Interviewer: The target is the ricin B lectin domain-containing protein from Amanita thiersii Skay4041: MSLPNGTYLILNVRQNNAALLQDKNDGTPVVAAPPDEKDQKQQWEVTGQGNNYTIRNVSAFMFANNGNRAQAGAALEGRRASQQYKVTETRISGQYTIATTDSRFFWQLADNQTGSSVLLSDAGTDQRSWWIFQRLF

The starting minibinder is: SPEEQLRRAKEFMRQAQEDYVEALGSLKREGPSGGEVEEFKRDFEQYLRTIEERIRQLEELVEEERRRRRQ

Co-folded model of the target and the binder:
């Protein structure tokens, strides 16, 4: 089931934190924060691009982007250049992976600490790599 | 609920228009790249149009629900 275009909080299933981008500086890491639907730093425009999606922070007006080196441990950062991701529903309805377009690496939060970076992981079946897209509008 | 989403979208739109004016002014003060200013304007204005369309859709959903309640 495809994810409709919209503005969302992106919540990690295991860690119960939201993805947040602190500022508009190129290269600022995407980090974990306690969920707050009123905080524009945690609000993301999710837009379909064919079979893939772009994910843009509404406060910073910057795209989530892991750079040119898709590998385990690469940080998600805010960048002016868009990057496409596969957003795929897991076996649990309403829970999704966010993967590089080659399906090898997945957005993950390794722990529940505020400020922890969202990193790419090769583990796609781990609930630390599963996300809920909570639609705001 | 469509009504709550509509309220959030309208508040967001008001804030986004203010943010647009501020961001554009800041960009012009930082430097004279006409290409960068025009790209930002184009992208942000398209974003605002997307929100306007969503507001229109939500208004339709709220009105449909109100008609249903009147039966």
């Amino acid at each position: 089931m495809s994810l409709p275009n919209g503005t969302y909080l992106i919540l990690n299933v295991r860690q119960n934190n939201a993805a947040l981008l602190q500022d508009k500086n190129d290269g600022t890491p995407v980090v974990a924060a306690p969920p707050d639907e009123k905080d524009q730093k945690q609000q993301w425009e999710v837009t379909g691009q064919g079979n893939n999606y772009t994910i843009r922070n509404v406060s910073a007006f910057m795209f989530a982007n892991n750079g040119n080196r898709a590998q385990a441990g690469a940080a998600l950062e805010g960048r002016r250049a868009s990057q496409q991701y596969k957003v795929t529903e897991t076996r649990i309805s309403g829970q999704y992976t966010i993967a590089t377009t080659d399906s090898r690496f997945f957005w993950q939060l390794a722990d529940n600490q505020t400020g922890s970076s969202v990193l790419l992981s090769d583990a796609g079946t781990d609930q630390r790599s599963w996300w809920i897209f909570q639609r705001l509008f | 609920s469509p009504e709550e989403q509509l309220r959030r979208a309208k508040e967001f739109m008001r804030q986004a228009q203010e943010d647009y004016v501020e961001a554009l002014g800041s960009l012009k003060r930082e430097g004279p790249s006409g290409g960068e200013v025009e790209e930002f304007k184009r992208d942000f204005e398209q974003y605002l149009r997307t929100i306007e369309e969503r507001i229109r859709q939500l208004e339709e959903l709220v009105e449909e629900e109100r008609r249903r309640r009147r039966q």

Designer: All structures and binding effects here are computed predictions, not measurements.

Interviewer: Binder Y20, on the first helix, has no steady target contact. Is Y20F an upgrade?

Designer: Yes, a predicted upgrade, and it becomes the parent. F20 makes no steady contact either, but binder Q5 now rests against target R135, and binder R8 hydrogen-bonds to that residue's backbone. Any benefit of removing the hydroxyl seems indirect.

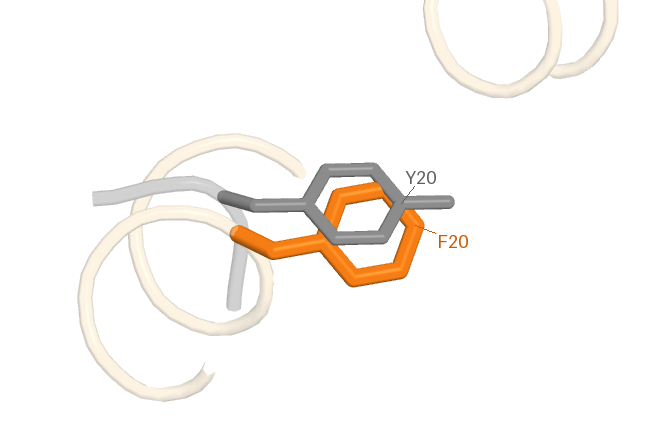
Y20F, with no target residue near enough to draw; close-ups show old side chains gray, new ones orange and target residues blue. Only one of the repeated predictions is pictured each time, with dashes for its possible hydrogen bonds; the discussion ignores those that don't recur across predictions.

Interviewer: On the second helix, binder I51 touches target F137, while binder R54 hydrogen-bonds to the F137 backbone near the like-charged target R135. Is I51L/R54E an improvement over the parent?

Designer: No, it's predicted to be a large step backward, with no reliable binding pose. Reversing the charge might relieve repulsion, but glutamate cannot donate arginine's hydrogen bond, and leucine reshapes the packing. Either mutation could be responsible.

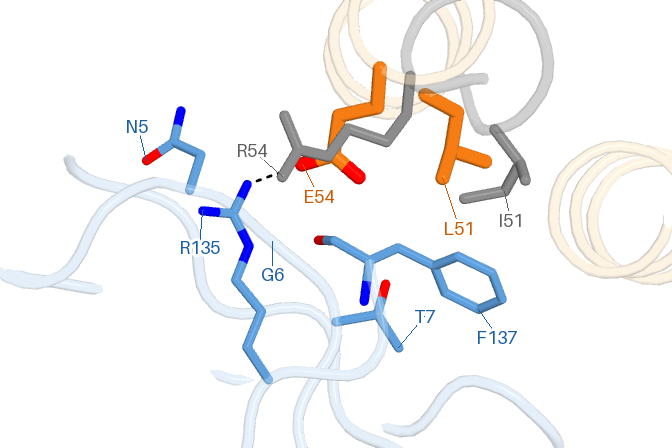
I51L/R54E with target T7, R135 and F137.

Interviewer: Binder Q5 lies against target R135, L136 and F137. Binder Y47 hydrogen-bonds to target T7 and contacts E45, V58 and F61. What is the expected outcome of Q5K/Y47F?

Designer: Probably greatly diminished binding. The pose shifts, K5 only grazes target L136 and F137, and binder R8 loses its bonds to the target backbone, though it pairs with target E37. F47 keeps target E45 and F61 but loses T7 and V58. The missing hydroxyl may matter, as may the added positive charge near target R135.

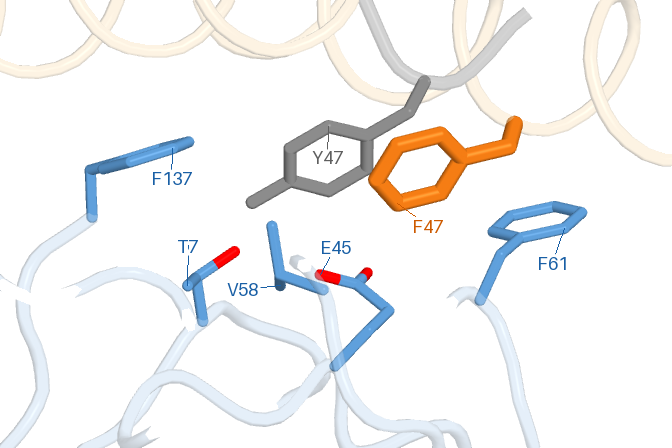
Y47F with target T7, E45, V58 and F61.

Interviewer: Binder D19 hydrogen-bonds to target Q40, and binder Q5 meets the target's C-terminal residues. How does Q5K/D19N look?

Designer: Poor; predicted binding deteriorates sharply. N19 keeps the bond and also touches target S59, but K5 has no steady contact, the pose shifts, and binder R8 again releases the target backbone. Q5K is common to both shifted variants, making it the likelier culprit, though it isn't isolated.

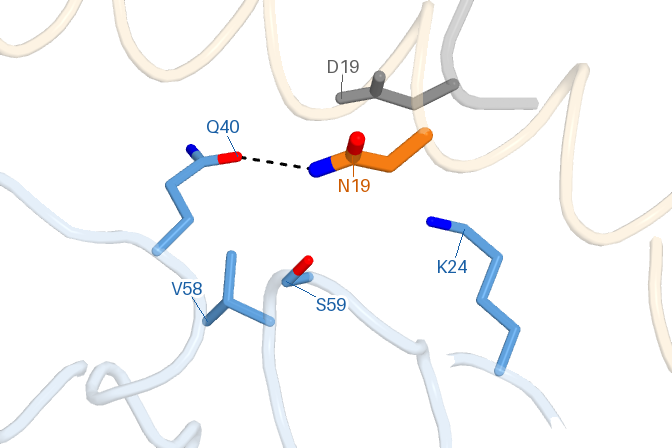
D19N with target K24, Q40, V58 and S59.

Interviewer: Binder Q15 has no steady contact, binder L27 brushes target K24, and binder D43 touches target F61 and forms a salt bridge with R80. Is Q15K/L27Y/D43E an upgrade?

Designer: No, more of a sidegrade in the predictions, so the parent stays. K15 and Y27 find no lasting partner. The longer E43 still touches target F61 but pairs with target R56, and binder R8 gains a salt bridge to target E37. Exchanging one arginine partner for another may be an even trade.

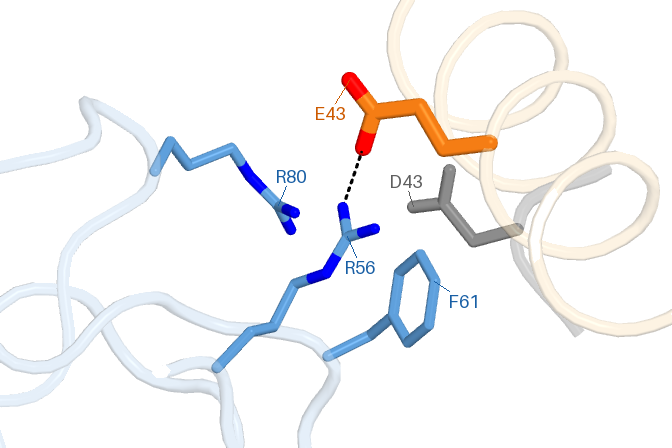
D43E with target R56, F61 and R80.

Interviewer: Is Q15K/L27Y, replacing just that unengaged glutamine and the leucine near target K24, an improvement?

Designer: No, it's computed to be on par. Y27 now leans on target K24 and hydrogen-bonds to R80. A surface hydrogen bond competes with water, which may explain why it adds so little.

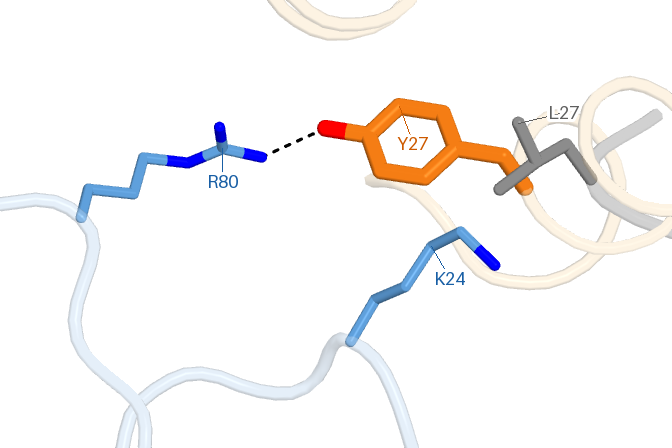
L27Y with target K24 and R80.

Interviewer: What is expected of Q15K alone, given that the glutamine holds nothing on the target?

Designer: Probably unchanged binding. Lysine also stays unengaged, so the position appears to tolerate a positive charge in this parent.

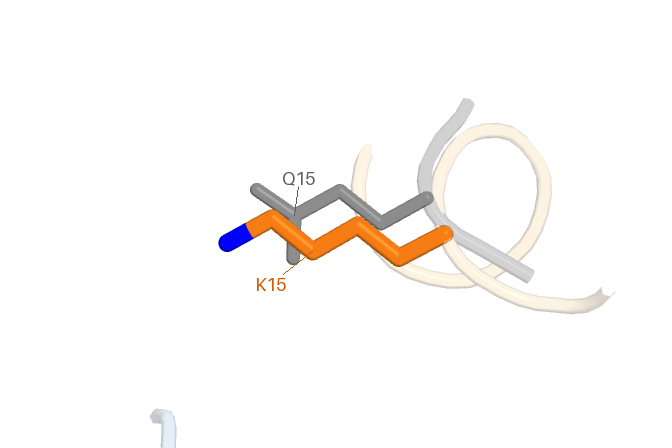
Q15K, with no target residue close enough to show.

Interviewer: Binder S26, like Q15, lacks a steady target contact. How does Q15K/S26V look?

Designer: Poor; modelled binding deteriorates. V26 meets target K24, as does binder E22, and K15 skims target Q40. However, binder Q5 loses target R135, and binder E39 loses its salt bridge to target R80. Since Q15K alone is neutral, valine seems costly in this combination, perhaps because the losses outweigh the new packing.

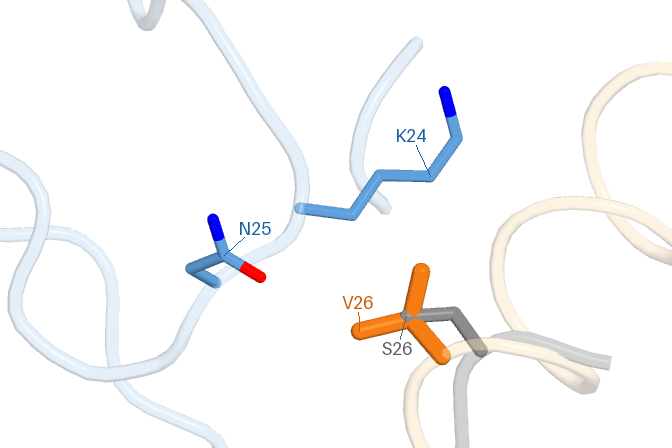
S26V with target K24 and N25.

Interviewer: Binder L27 grazes target K24, binder F44 sits against target F61, and binder R54 holds the backbone of target F137. Is L27Y/F44N/R54M an upgrade?

Designer: No, a major predicted downgrade, without a trustworthy pose. L27Y is tolerated in earlier variants, so suspicion falls on the others: asparagine removes an aromatic partner for target F61, and methionine cannot supply arginine's hydrogen bond.

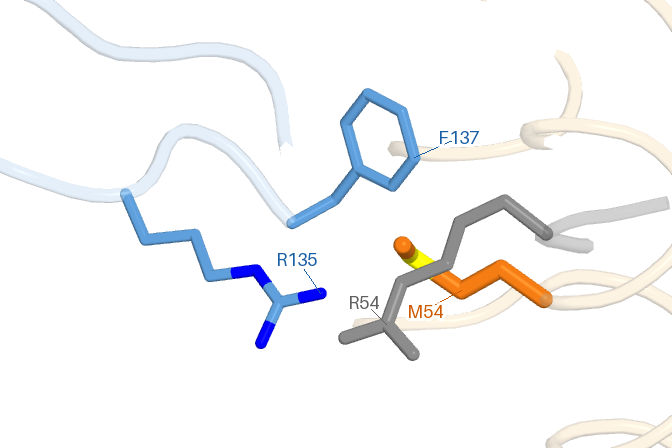
R54M with target R135 and F137.

Interviewer: Binder D43 and Y47 both touch target F61, bonding to target R80 and T7 respectively, while binder R54 bonds to target F137. Is D43Y/Y47S/R54W an improvement?

Designer: No, the prediction is a big step backward, and the binder's placement is uncertain. Serine is too small to replace tyrosine's packing, and two charged bonding groups give way to bulky rings. Any of these could contribute.

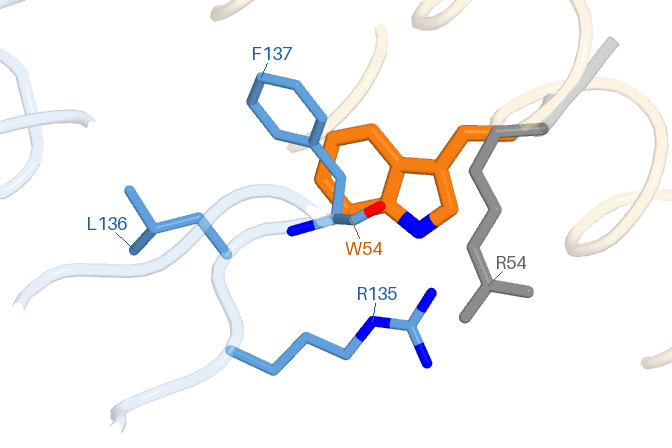
R54W with target R135, L136 and F137.

Interviewer: Binder R8 bonds to the backbone of target R135 and L136, and binder D43 and Y47 have those same contacts around target F61. What is the expected outcome of R8I/D43W/Y47H?

Designer: Probably much weaker binding, and no dependable complex emerges. Isoleucine's side chain cannot hydrogen-bond, tryptophan cannot form a salt bridge, and histidine may not reach target T7. Their effects can't be separated here.

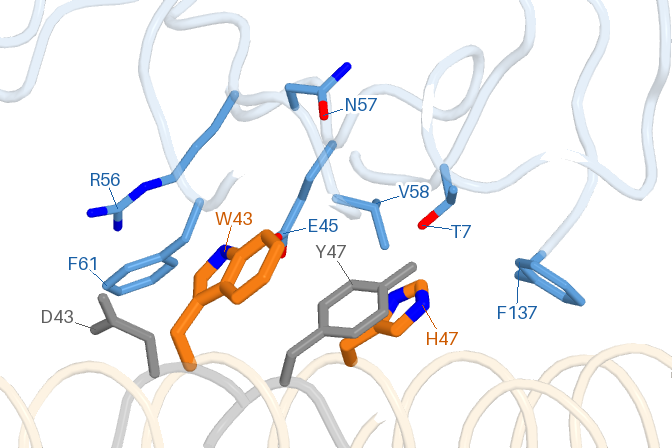
D43W/Y47H with target T7, E45, R56, V58 and F61.

Interviewer: Binder D19 bonds to target Q40, while binder S26 and G34 have no steady partners. How does D19N/S26V/G34E look?

Designer: Promising: predicted binding improves, and this becomes the parent. N19 keeps target Q40, V26 lies against target K24, and E34 makes no steady contact. Binder R8, Q15 and E22 gain contacts with target E37, Q40 and K24 respectively, while some contacts with target R135 and R80 disappear.

D19N and S26V each appear in a losing variant, so context seems to matter. Replacing glycine might steady the second helix, but no single mutation can take the credit.

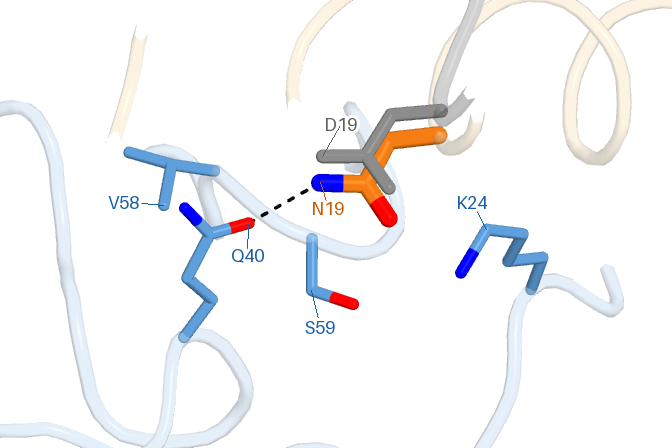
D19N with target K24, Q40, V58 and S59.

Interviewer: In this parent, binder L27 touches target R80, and binder D43 pairs with target R56 and contacts F61. Is L27Y/D43E an upgrade?

Designer: Yes, a computed upgrade, and both mutations carry forward. Y27 and E43 keep the same partners, while binder N19 gains contacts with target K24 and S59, and binder F20 reaches target F61. The pair is neutral alongside Q15K in the earlier parent; here, the larger side chains may help the first helix settle against the target.

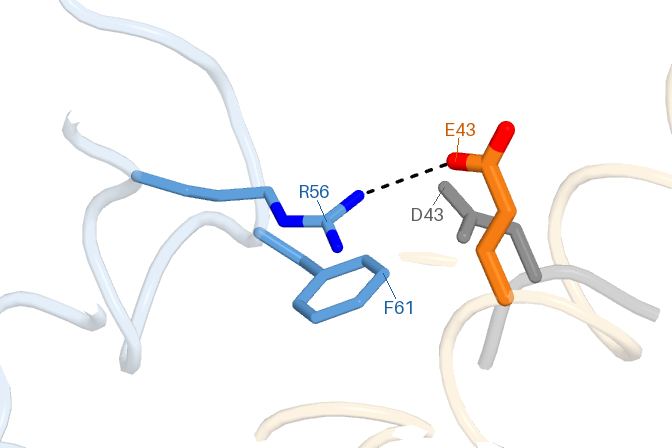
D43E with target R56 and F61.

Interviewer: Binder F12 nestles among target T7, Q40, Q43, V58 and F137, and its backbone bonds to Q40. Is F12S an improvement over the parent?

Designer: No, it's predicted to be on par, so F12 stays. S12 retains only target F137, and binder N19 loses target K24. Binder R8 and V26 pick up target L136 and N25 respectively, which may compensate, but the contacts don't really explain why losing the ring costs so little.

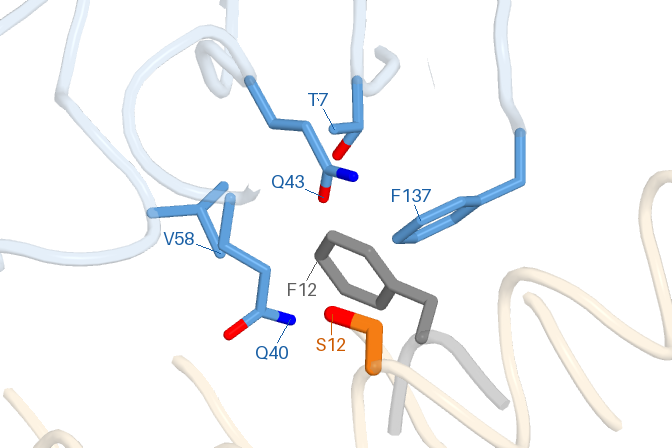
F12S with target T7, Q40, Q43, V58 and F137.

Interviewer: Binder V26 rests on target K24. What is the expected outcome of V26T?

Designer: Probably diminished binding. T26 touches target K24 and N25, but binder F12 loses target T7, Q43 and its bond to Q40. Threonine swaps a methyl for a hydroxyl, which may suit lysine's hydrocarbon stem less well and alter how the helix sits.

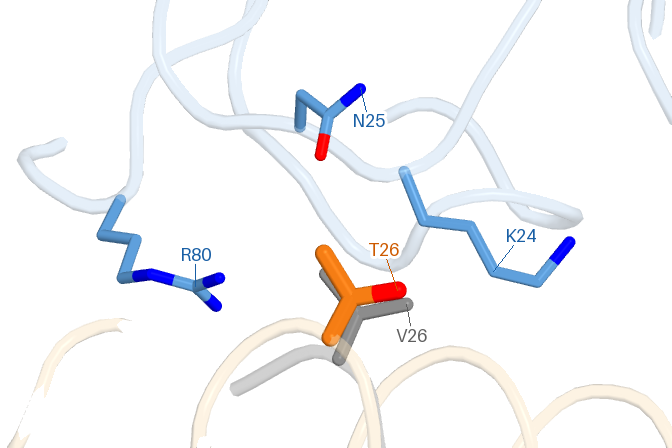
V26T with target K24, N25 and R80.

Interviewer: Binder A23 touches target K24, binder Y47 spans target T7, E45, V58 and F61, and binder R54 holds target F137. How does A23Y/Y47V/R54I look?

Designer: Poor; predicted binding deteriorates severely, leaving no credible pose. Tyrosine may crowd alanine's space, while valine and isoleucine lack the reach and hydrogen bonding of the residues they replace. The blame can't be assigned to one mutation.

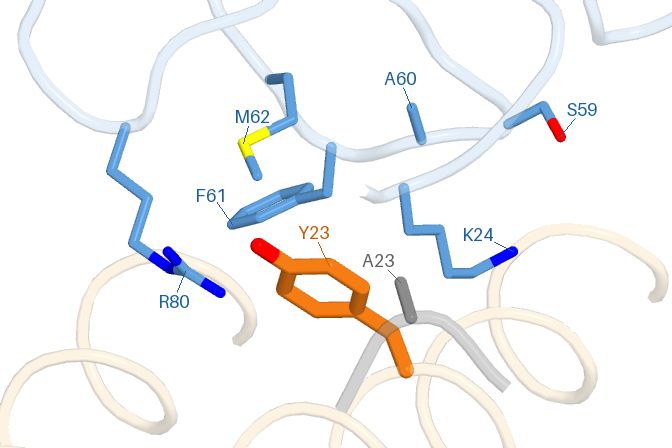
A23Y with target K24, S59, A60, F61 and R80.

Interviewer: Which design is best overall?

Designer: The one carrying D19N/Y20F/S26V/L27Y/G34E/D43E, with a confidently modelled interface and far better predicted binding than the start: SPEEQLRRAKEFMRQAQENFVEALGVYKREGPSEGEVEEFKREFEQYLRTIEERIRQLEELVEEERRRRRQ

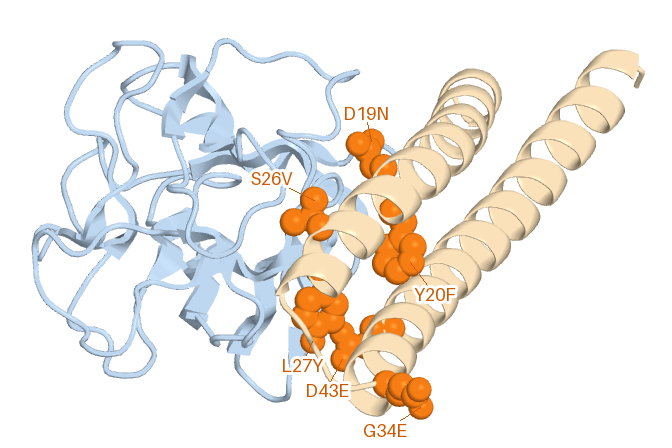
The final complex, with the target pale blue, the binder pale orange and side chains that differ from the start as orange spheres.

Interviewer: What does this target want from a binder?

Designer: The predictions favor packing around target F61 and F137. Binder F20, F40, F44 and Y47 bring aromatic rings to the former, while binder Q5, A9, F12, I51 and R54 meet the latter. They favor keeping tyrosine at binder position 47 and arginine at 54, which both pack and hydrogen-bond. Every variant replacing either fares far worse, although always with other mutations present. Binder F12, despite its broad contacts, appears replaceable.

Around that core, the favored binder has an acid at 43 for target R56, a hydrogen-bonding side chain at 19 for target Q40, and valine over threonine at 26 for target K24. Binder Y27, against target R80, and binder E34, without steady contact, belong to favorable combinations but have no demonstrated benefit alone.

The predictions argue against lysine at binder position 5, near target R135, and against combinations that strip aromatic packing from target F61 or remove the hydrogen bonds to target T7 and F137.